The target was a serine acetyltransferase from Bacteroides.

Target sequence: MNIGHDIQMEHAFNTFLNAKSIGDHFRCFHNVTLGQKNGKTPTIGNNVVVSCGASILGDCIIGDNVIIGAGCVVVKSVPANSTIIGNPAVIVKKEGIKTYELL

Starting nanobody, numbered sequentially along the chain: DVQLVESGGGLVQAGGSLGLSCAASGTISGFLFMGWYRQAPGKQREMVATSNIFGRTYYADSAKGRFTISRDNAKNTVYLQMNSLKPEDTAVYYCNYEEETAGGGLKDYWGQGTQVTVSS

This is the structural model for those sequences.
């Protein structure tokens, strides 16, 4: 697993990071899982935040500057500069613009 | 309930600077975004700058490089520093807070707006 610079783990109790790569300035919280699905692991961009209780699983690409909200389960790629909340996961911001897109 | 109070608007000469502030009262825990929008006469309201709870900021192309959003969490206040102002920046500027809803969307809270007028 390739890991970028300036990784921030905020009280990351029960947190498991199994990714193909993680970019610079990654930030995560407790009960976060980056994990395998079908023998594949995710690719995480720069400046990504993964809030507590969230999971990112499988061969998906998380773009730069993405924020994954608490408790989200993400099994599909997320475009850069997006904010994801809810379960099922919903894109609620793209490039700072409010939207509503089921992932 | 949340109330938003904007201040700092006014008349300024082109090339000048102006600082806006927006103080929130009430419970602000759980807000995901705080920011500034503007609306010129005859146009739709547009995003100028937003900041999320994690300190990430987003700017409209028209504001990038000239405007800076910042926060003071102790005062529950968001600021917009506007430099190199142009007549096309003339608009009513609105403070906006957005909170996560149980259904996975965002609920908007708006201030009353503050007029910014940039003379040539």
């Amino acid at each position: 697993m390739n890991i970028g610079h300036d990784i921030q783990m905020e009280h990351a109790f029960n947190t498991f990071l199994n990714a193909k790569s993680i970019g610079d300035h990654f930030r995560c919280f407790h009960n976060v899982t980056l994990g395998q699905k079908n023998g594949k692991t995710p690719t995480i961009g720069n400046n990504v935040v993964v809030s507590c209780g969230a999971s990112i699983l499988g061969d998906c690409i998380i773009g730069d500057n993405v924020i994954i909200g608490a408790g989200c389960v993400v099994v599909k790629s997320v475009p850069a500069n997006s904010t994801i909340i809810g379960n099922p996961a919903v894109i609620v911001k793209k490039e700072g613009i409010k939207t509503y897109e089921l992932l | 309930d949340v109330q938003l109070v904007e201040s700092g608007g006014g008349l300024v000469q082109a090339g000048g600077s102006l600082g806006l502030s927006c103080a929130a009262s009430g419970t602000i825990s759980g807000f995901l975004f705080m920011g500034w929008y503007r609306q010129a006469p005859g146009k739709q309201r547009e995003m100028v700058a937003t900041s999320n709870i994690f300190g990430r900021t987003y700017y409209a192309d028209s504001a990038k490089g000239r405007f800076t959003i910042s926060r003071d969490n102790a005062k529950n206040t968001v600021y917009l520093q506007m430099n190199s102002l142009k007549p096309e920046d003339t608009a009513v500027y609105y403070c906006n807070y957005e909170e996560e809803t149980a259904g996975g969307g965002l609920k908007d809270y708006w201030g009353q707006g503050t007029q910014v007028t940039v003379s040539s």

All structures and binding outcomes described here came from computer predictions, not from measurements.

## Round 1: L32A and F33W

Both replacements fell in the binder's CDR1 loop, where F33 rested against the target's T83 and K93, and L32 grazed target I85. The variant was predicted to bind far worse. It had no reliable pose, and the loss could not be assigned to either replacement.

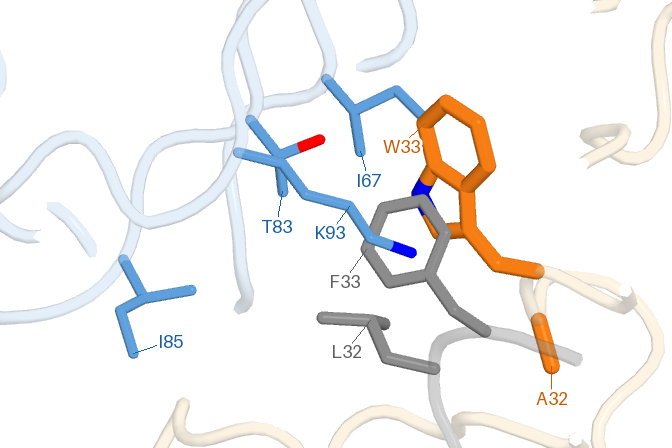
Binder replacements L32A and F33W, with old side chains in gray, new ones in orange, and target I67, T83, I85 and K93 in blue. Dashes in these pictures mark polar contacts in a single prediction; only those that persist from model to model count as bonds in the text.

## Round 2: F33Y and L106Q

F33Y added a hydroxyl to the ring beside target T83 and K93. L106Q replaced a CDR3 leucine that touched target V92 and K93 and hydrogen-bonded through its backbone to K98. Predicted binding was far worse, with no dependable placement. Polar glutamine may have suited that nonpolar contact poorly, though it was not tried alone.

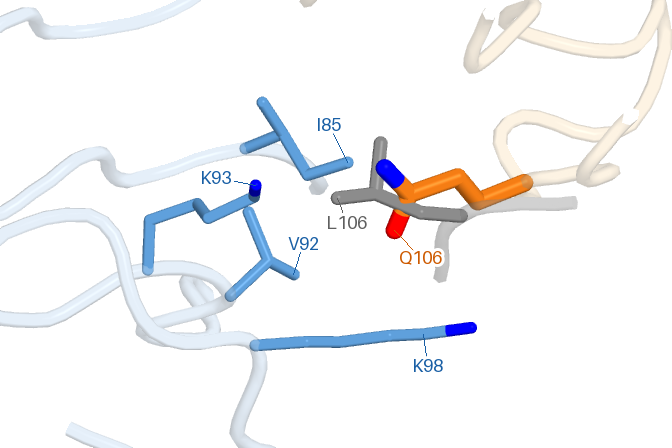
L106Q, overlaid on the earlier design's pose, with target I85, V92, K93 and K98.

## Round 3: R56N

In CDR2, R56 lay against target N47 and hydrogen-bonded to its backbone. With asparagine there, the design was predicted to bind worse. Its pose was uncertain, but the shorter side chain plausibly could not reach N47.

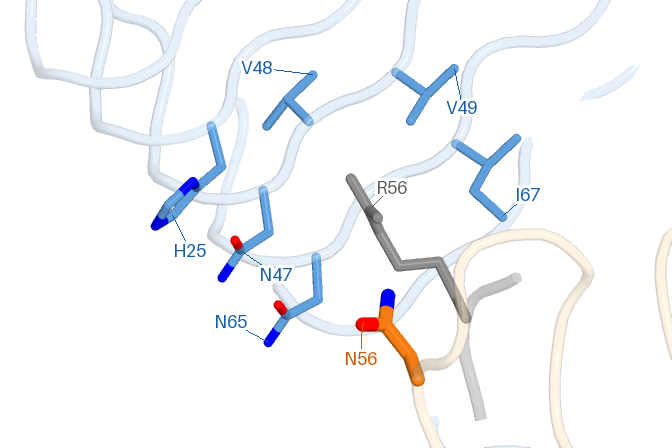
R56N with target residues including N47, V49 and N65.

## Round 4: F33T

Small, branched threonine replaced the ring that leaned on target T83 and K93. Binding was predicted to worsen. No trustworthy pose emerged, although threonine probably covered less of that surface than phenylalanine had.

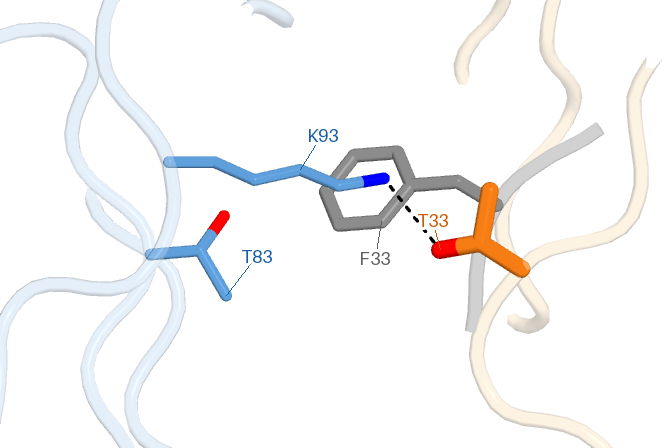
F33T beside target T83 and K93.

## Round 5: R56Y

The arginine that reached target N47 became tyrosine. The model predicted worse binding and could not place the variant reliably. A rigid ring may have been unable to reproduce the flexible arginine's hydrogen bond to the target backbone.

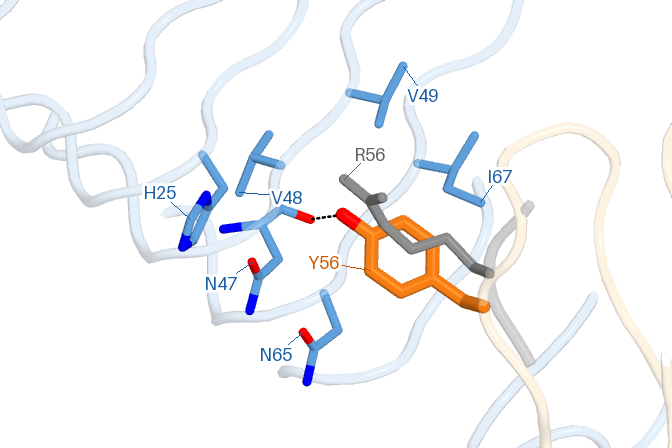
R56Y with target residues including N47, V49 and N65.

## Round 6: F33N

Asparagine took the place of F33 against target T83 and K93. This design was predicted to bind far worse, with no clear pose. Together with the threonine result, that suggested a small polar side chain could not stand in for the ring's broad packing surface.

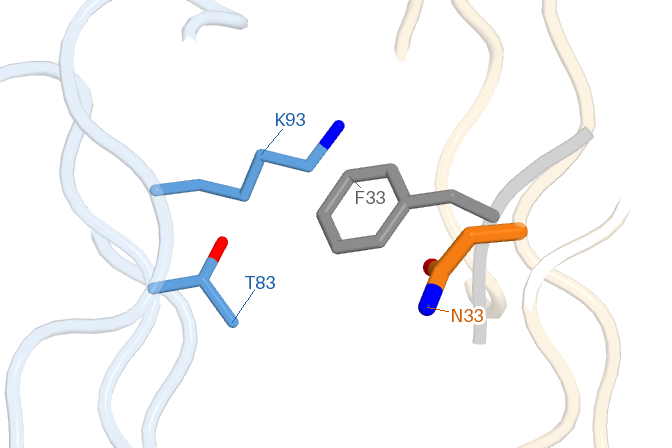
F33N, overlaid on the earlier design's pose, with target T83 and K93.

## Round 7: F33Y and F54N

The starting design was still the running best, with F33 on target T83 and K93, and CDR2's F54 on target F29, V49 and I67. Replacing them with tyrosine and asparagine gave far better predicted binding, and this variant became the running best.

Y33 kept the ring's packing and added a hydrogen bond to target T83, while N54 touched only V49. Elsewhere, binder L32 settled against target I85, binder Y58 gained packing and a hydrogen bond with target N81, and binder R56 let go of target N47. Tyrosine's ring and hydroxyl seemed well matched to threonine, which has both nonpolar and polar parts. Still, F33Y had also been in the unfavorable pair of round 2, and neither replacement could take sole credit.

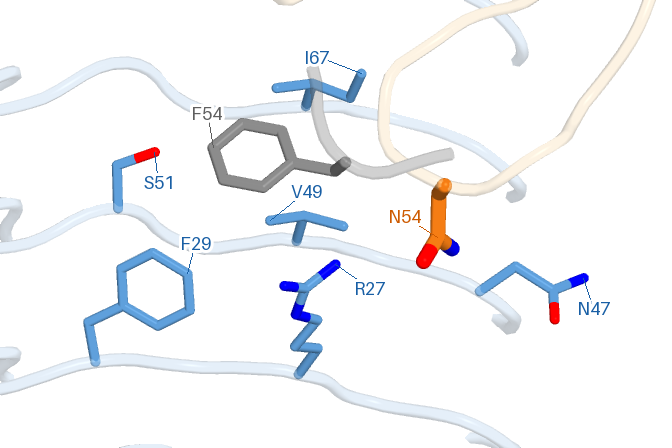
F54N with target residues including F29, V49 and I67.

## Round 8: Y33F, R56N, E98D and G105R

In the new running best, Y33 hydrogen-bonded to target T83 and R56 touched target N65. In CDR3, E98 formed salt bridges with target K93 and K98, while G105 brushed target I85. Replacing all four made predicted binding far worse and left the pose unresolved. Losing the tyrosine hydroxyl or crowding the glycine's site could have contributed.

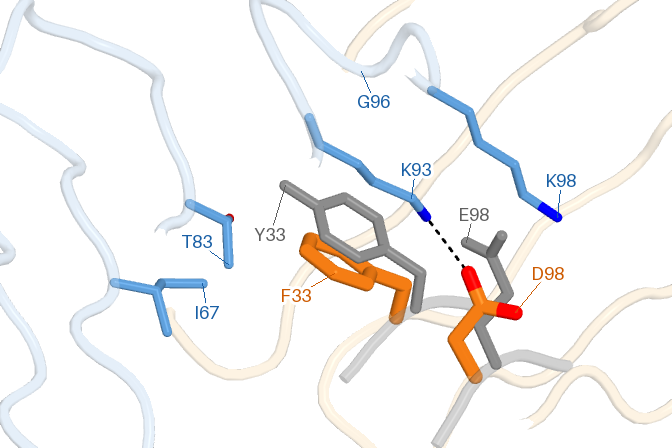
Y33F and E98D with target residues including T83, K93 and K98.

## Round 9: Y58R and E100N

Y58 in CDR2 hydrogen-bonded to target N81 and lay against N81, E95 and G96. E100 in CDR3 touched target G69 and I85 and hydrogen-bonded to the backbone of A70. The double replacement was predicted to bind far worse. No reliable pose was found, perhaps because two separate anchoring points had been disturbed at once.

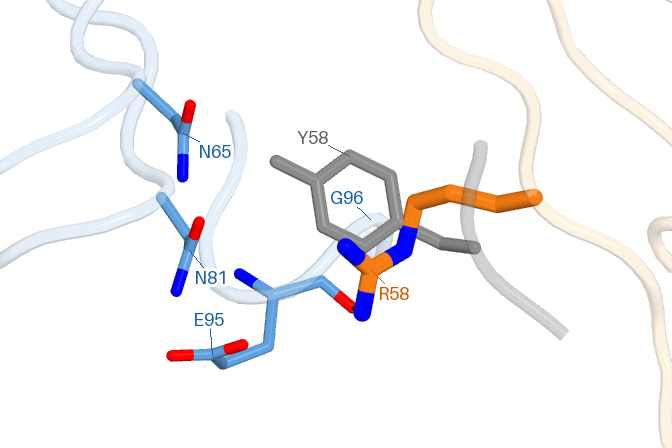
Y58R with target N65, N81, E95 and G96.

## Round 10: N52Y, N54E, R56T and G105S

The CDR2 residues N52, N54 and R56 touched target I67, V49 and N65, respectively, and G105 skimmed target I85. With all four replaced, the prediction was for far worse binding. The variant lacked a convincing pose, so extra bulk near I67 and a charge beside nonpolar V49 remained only possible causes.

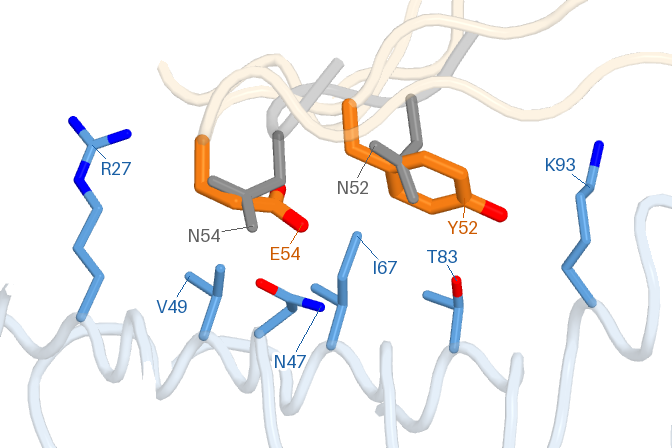
N52Y and N54E with target residues including N47, V49 and I67.

## Round 11: Y58R

This time only the tyrosine on target N81, E95 and G96 changed. The variant was predicted to bind worse.

R58 stayed against E95 and G96 and made a salt bridge with E95, but lost N81. Binder I53 gained contacts with target R27 and V49, while binder Y33 traded its packing against T83 for I67. Binder M47 and R56 lost target I97 and N65, respectively. The new charge pair apparently did not repay these losses. The steeper drop in round 9 suggested that E100N had done further harm there.

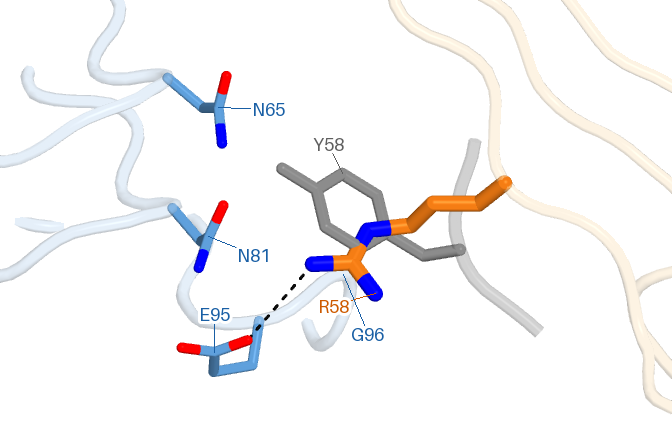
Y58R as a single replacement, with target N65, N81, E95 and G96.

## Round 12: R56N

R56, now resting against target N65, was again shortened to asparagine. The design was predicted to bind better and became the running best. N56 kept the contact with N65 and added a hydrogen bond, a natural pairing for two amides.

The same replacement had hurt in round 3, when arginine still held the backbone of target N47. With that bond gone since round 7, shortening the side chain probably cost little. A replacement's value can depend on the design around it.

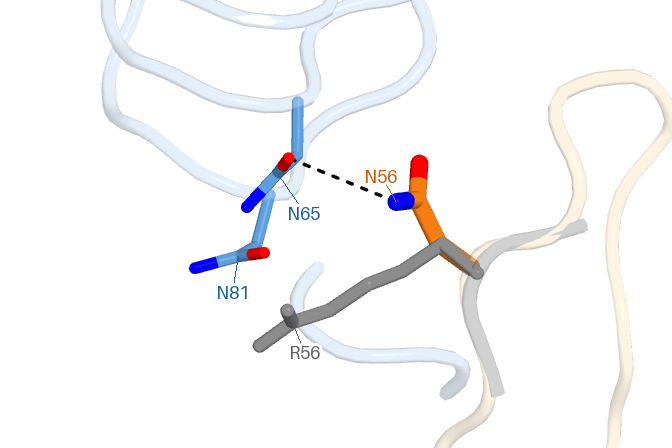
R56N beside target N65 and N81.

## Round 13: E98D, T101S, A102G and K107L

Of these four CDR3 residues, only E98 had steady contacts, its salt bridges to target K93 and K98. Predicted binding improved, and all four replacements were carried into the running best.

D98 kept only the K93 bridge, the other three still made no lasting contact, and binder L32 gained packing against target I67. These contacts did not clearly explain the gain, and no single replacement could be credited.

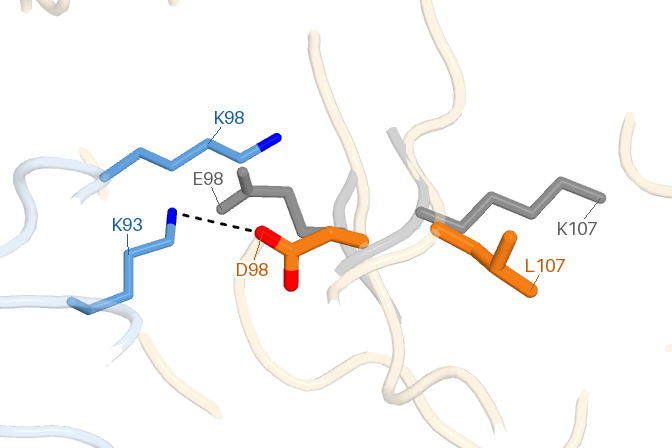
E98D and K107L with target K93 and K98.

## Round 14: Y33A and I53W

Y33A removed the ring against target T83 and K93, along with its hydrogen bond, while I53W enlarged a CDR2 residue that only grazed target I67. The pair was predicted to bind far worse and could not be placed with confidence. That fitted the earlier results for small residues at position 33, though the tryptophan may also have interfered.

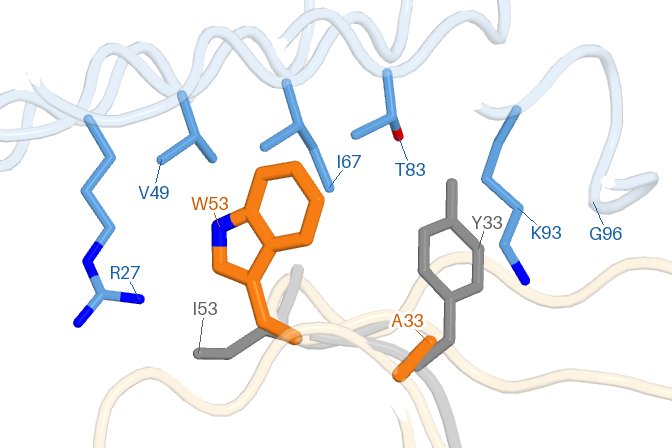
Y33A and I53W, overlaid on the earlier design's pose, with target residues including I67, T83 and K93.

## Round 15: Y33W

The tyrosine that hydrogen-bonded to target T83 and leaned on T83 and K93 became tryptophan. Far worse binding was predicted.

W33 still hydrogen-bonded to T83, but its packing shifted to K93 and G96. Binder L32 lost target I67, and binder T50 lost target G96. The larger ring probably displaced its neighbors, suggesting that size mattered here even with the hydrogen bond intact.

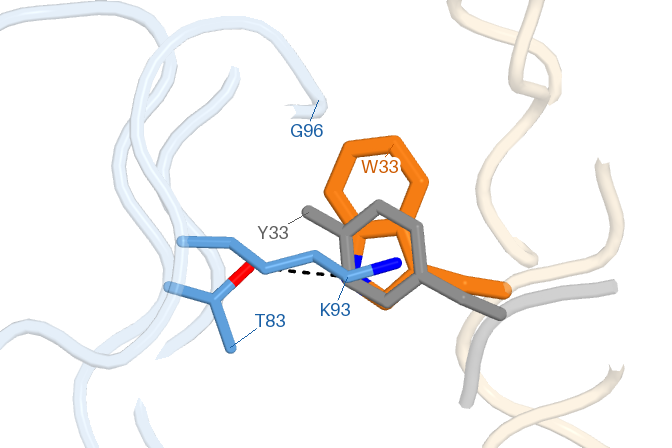
Y33W with target T83, K93 and G96.

## Round 16: N54F, Y58H, E100H and L106W

All four original residues made contacts. N54 touched target V49 and hydrogen-bonded to the N47 backbone, Y58 held target N81, E100 bonded to the backbone of target A70, and L106 sat against target I85, V92 and K93. The variant was predicted to bind far worse, with no settled pose. Disturbing three hydrogen bonds while enlarging the leucine may have been too much, but the individual effects were inseparable.

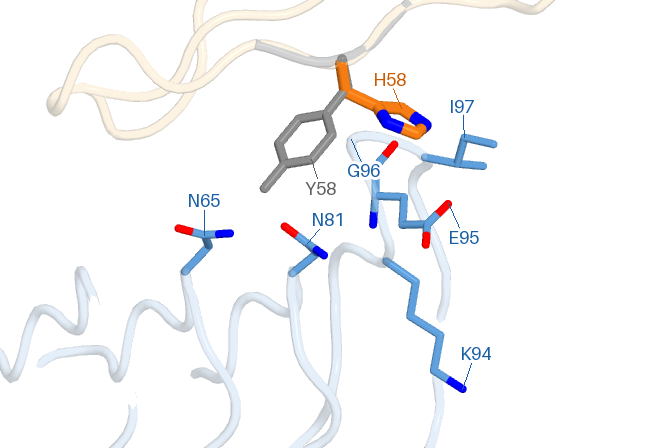
Y58H, overlaid on the earlier design's pose, with target residues including N81, E95 and G96.

## Round 17: T50I

T50 in CDR2 lay against target G96. Isoleucine in its place led to worse predicted binding. I50 kept that contact, but binder L32 lost target I67. The bulkier side chain may have nudged the binder out of position, although the contacts at position 50 itself offered no explanation.

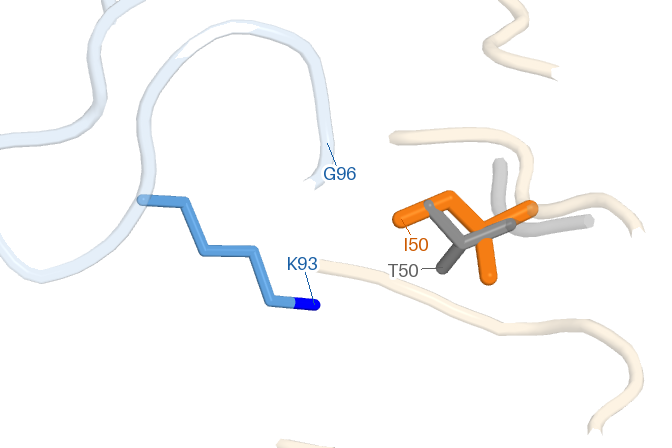
T50I with target K93 and G96.

## What the predictions favored

The best design overall came from round 13 and was predicted to bind far better than the start. It carried F33Y, F54N, R56N, E98D, T101S, A102G and K107L.

Final sequence: DVQLVESGGGLVQAGGSLGLSCAASGTISGFLYMGWYRQAPGKQREMVATSNINGNTYYADSAKGRFTISRDNAKNTVYLQMNSLKPEDTAVYYCNYDEESGGGGLLDYWGQGTQVTVSS

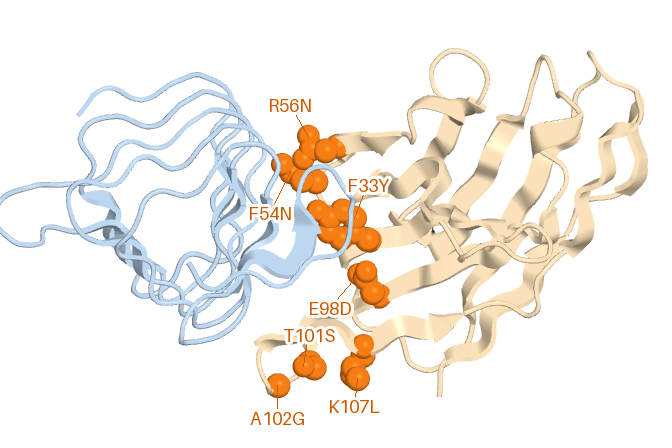
The whole final complex, with the target in pale blue, the binder in pale orange, and side chains that differ from the start as orange spheres.

The predictions favored tyrosine at binder position 33, covering target T83 and K93 and hydrogen-bonding to T83, and another at 58, spanning target N81, E95 and G96. Between them they favored compact polar residues: T50 against target G96, N52 against I67, and N54 and N56 hydrogen-bonding to the N47 backbone and N65. Asparagine at 56 helped only after the round 7 replacements.

In the favored CDR3, acidic D98 and D108 paired with target K93 and K98, and E100 reached the backbone of target A70. Leucines supplied nonpolar packing, L106 against target I85, V92 and K93, and CDR1's L32 against I67. None of these positions was varied alone, so their preferences were less certain.

The clearest things to avoid, by these predictions, were small residues or tryptophan at 33, arginine at 58 despite its salt bridge, and isoleucine at 50.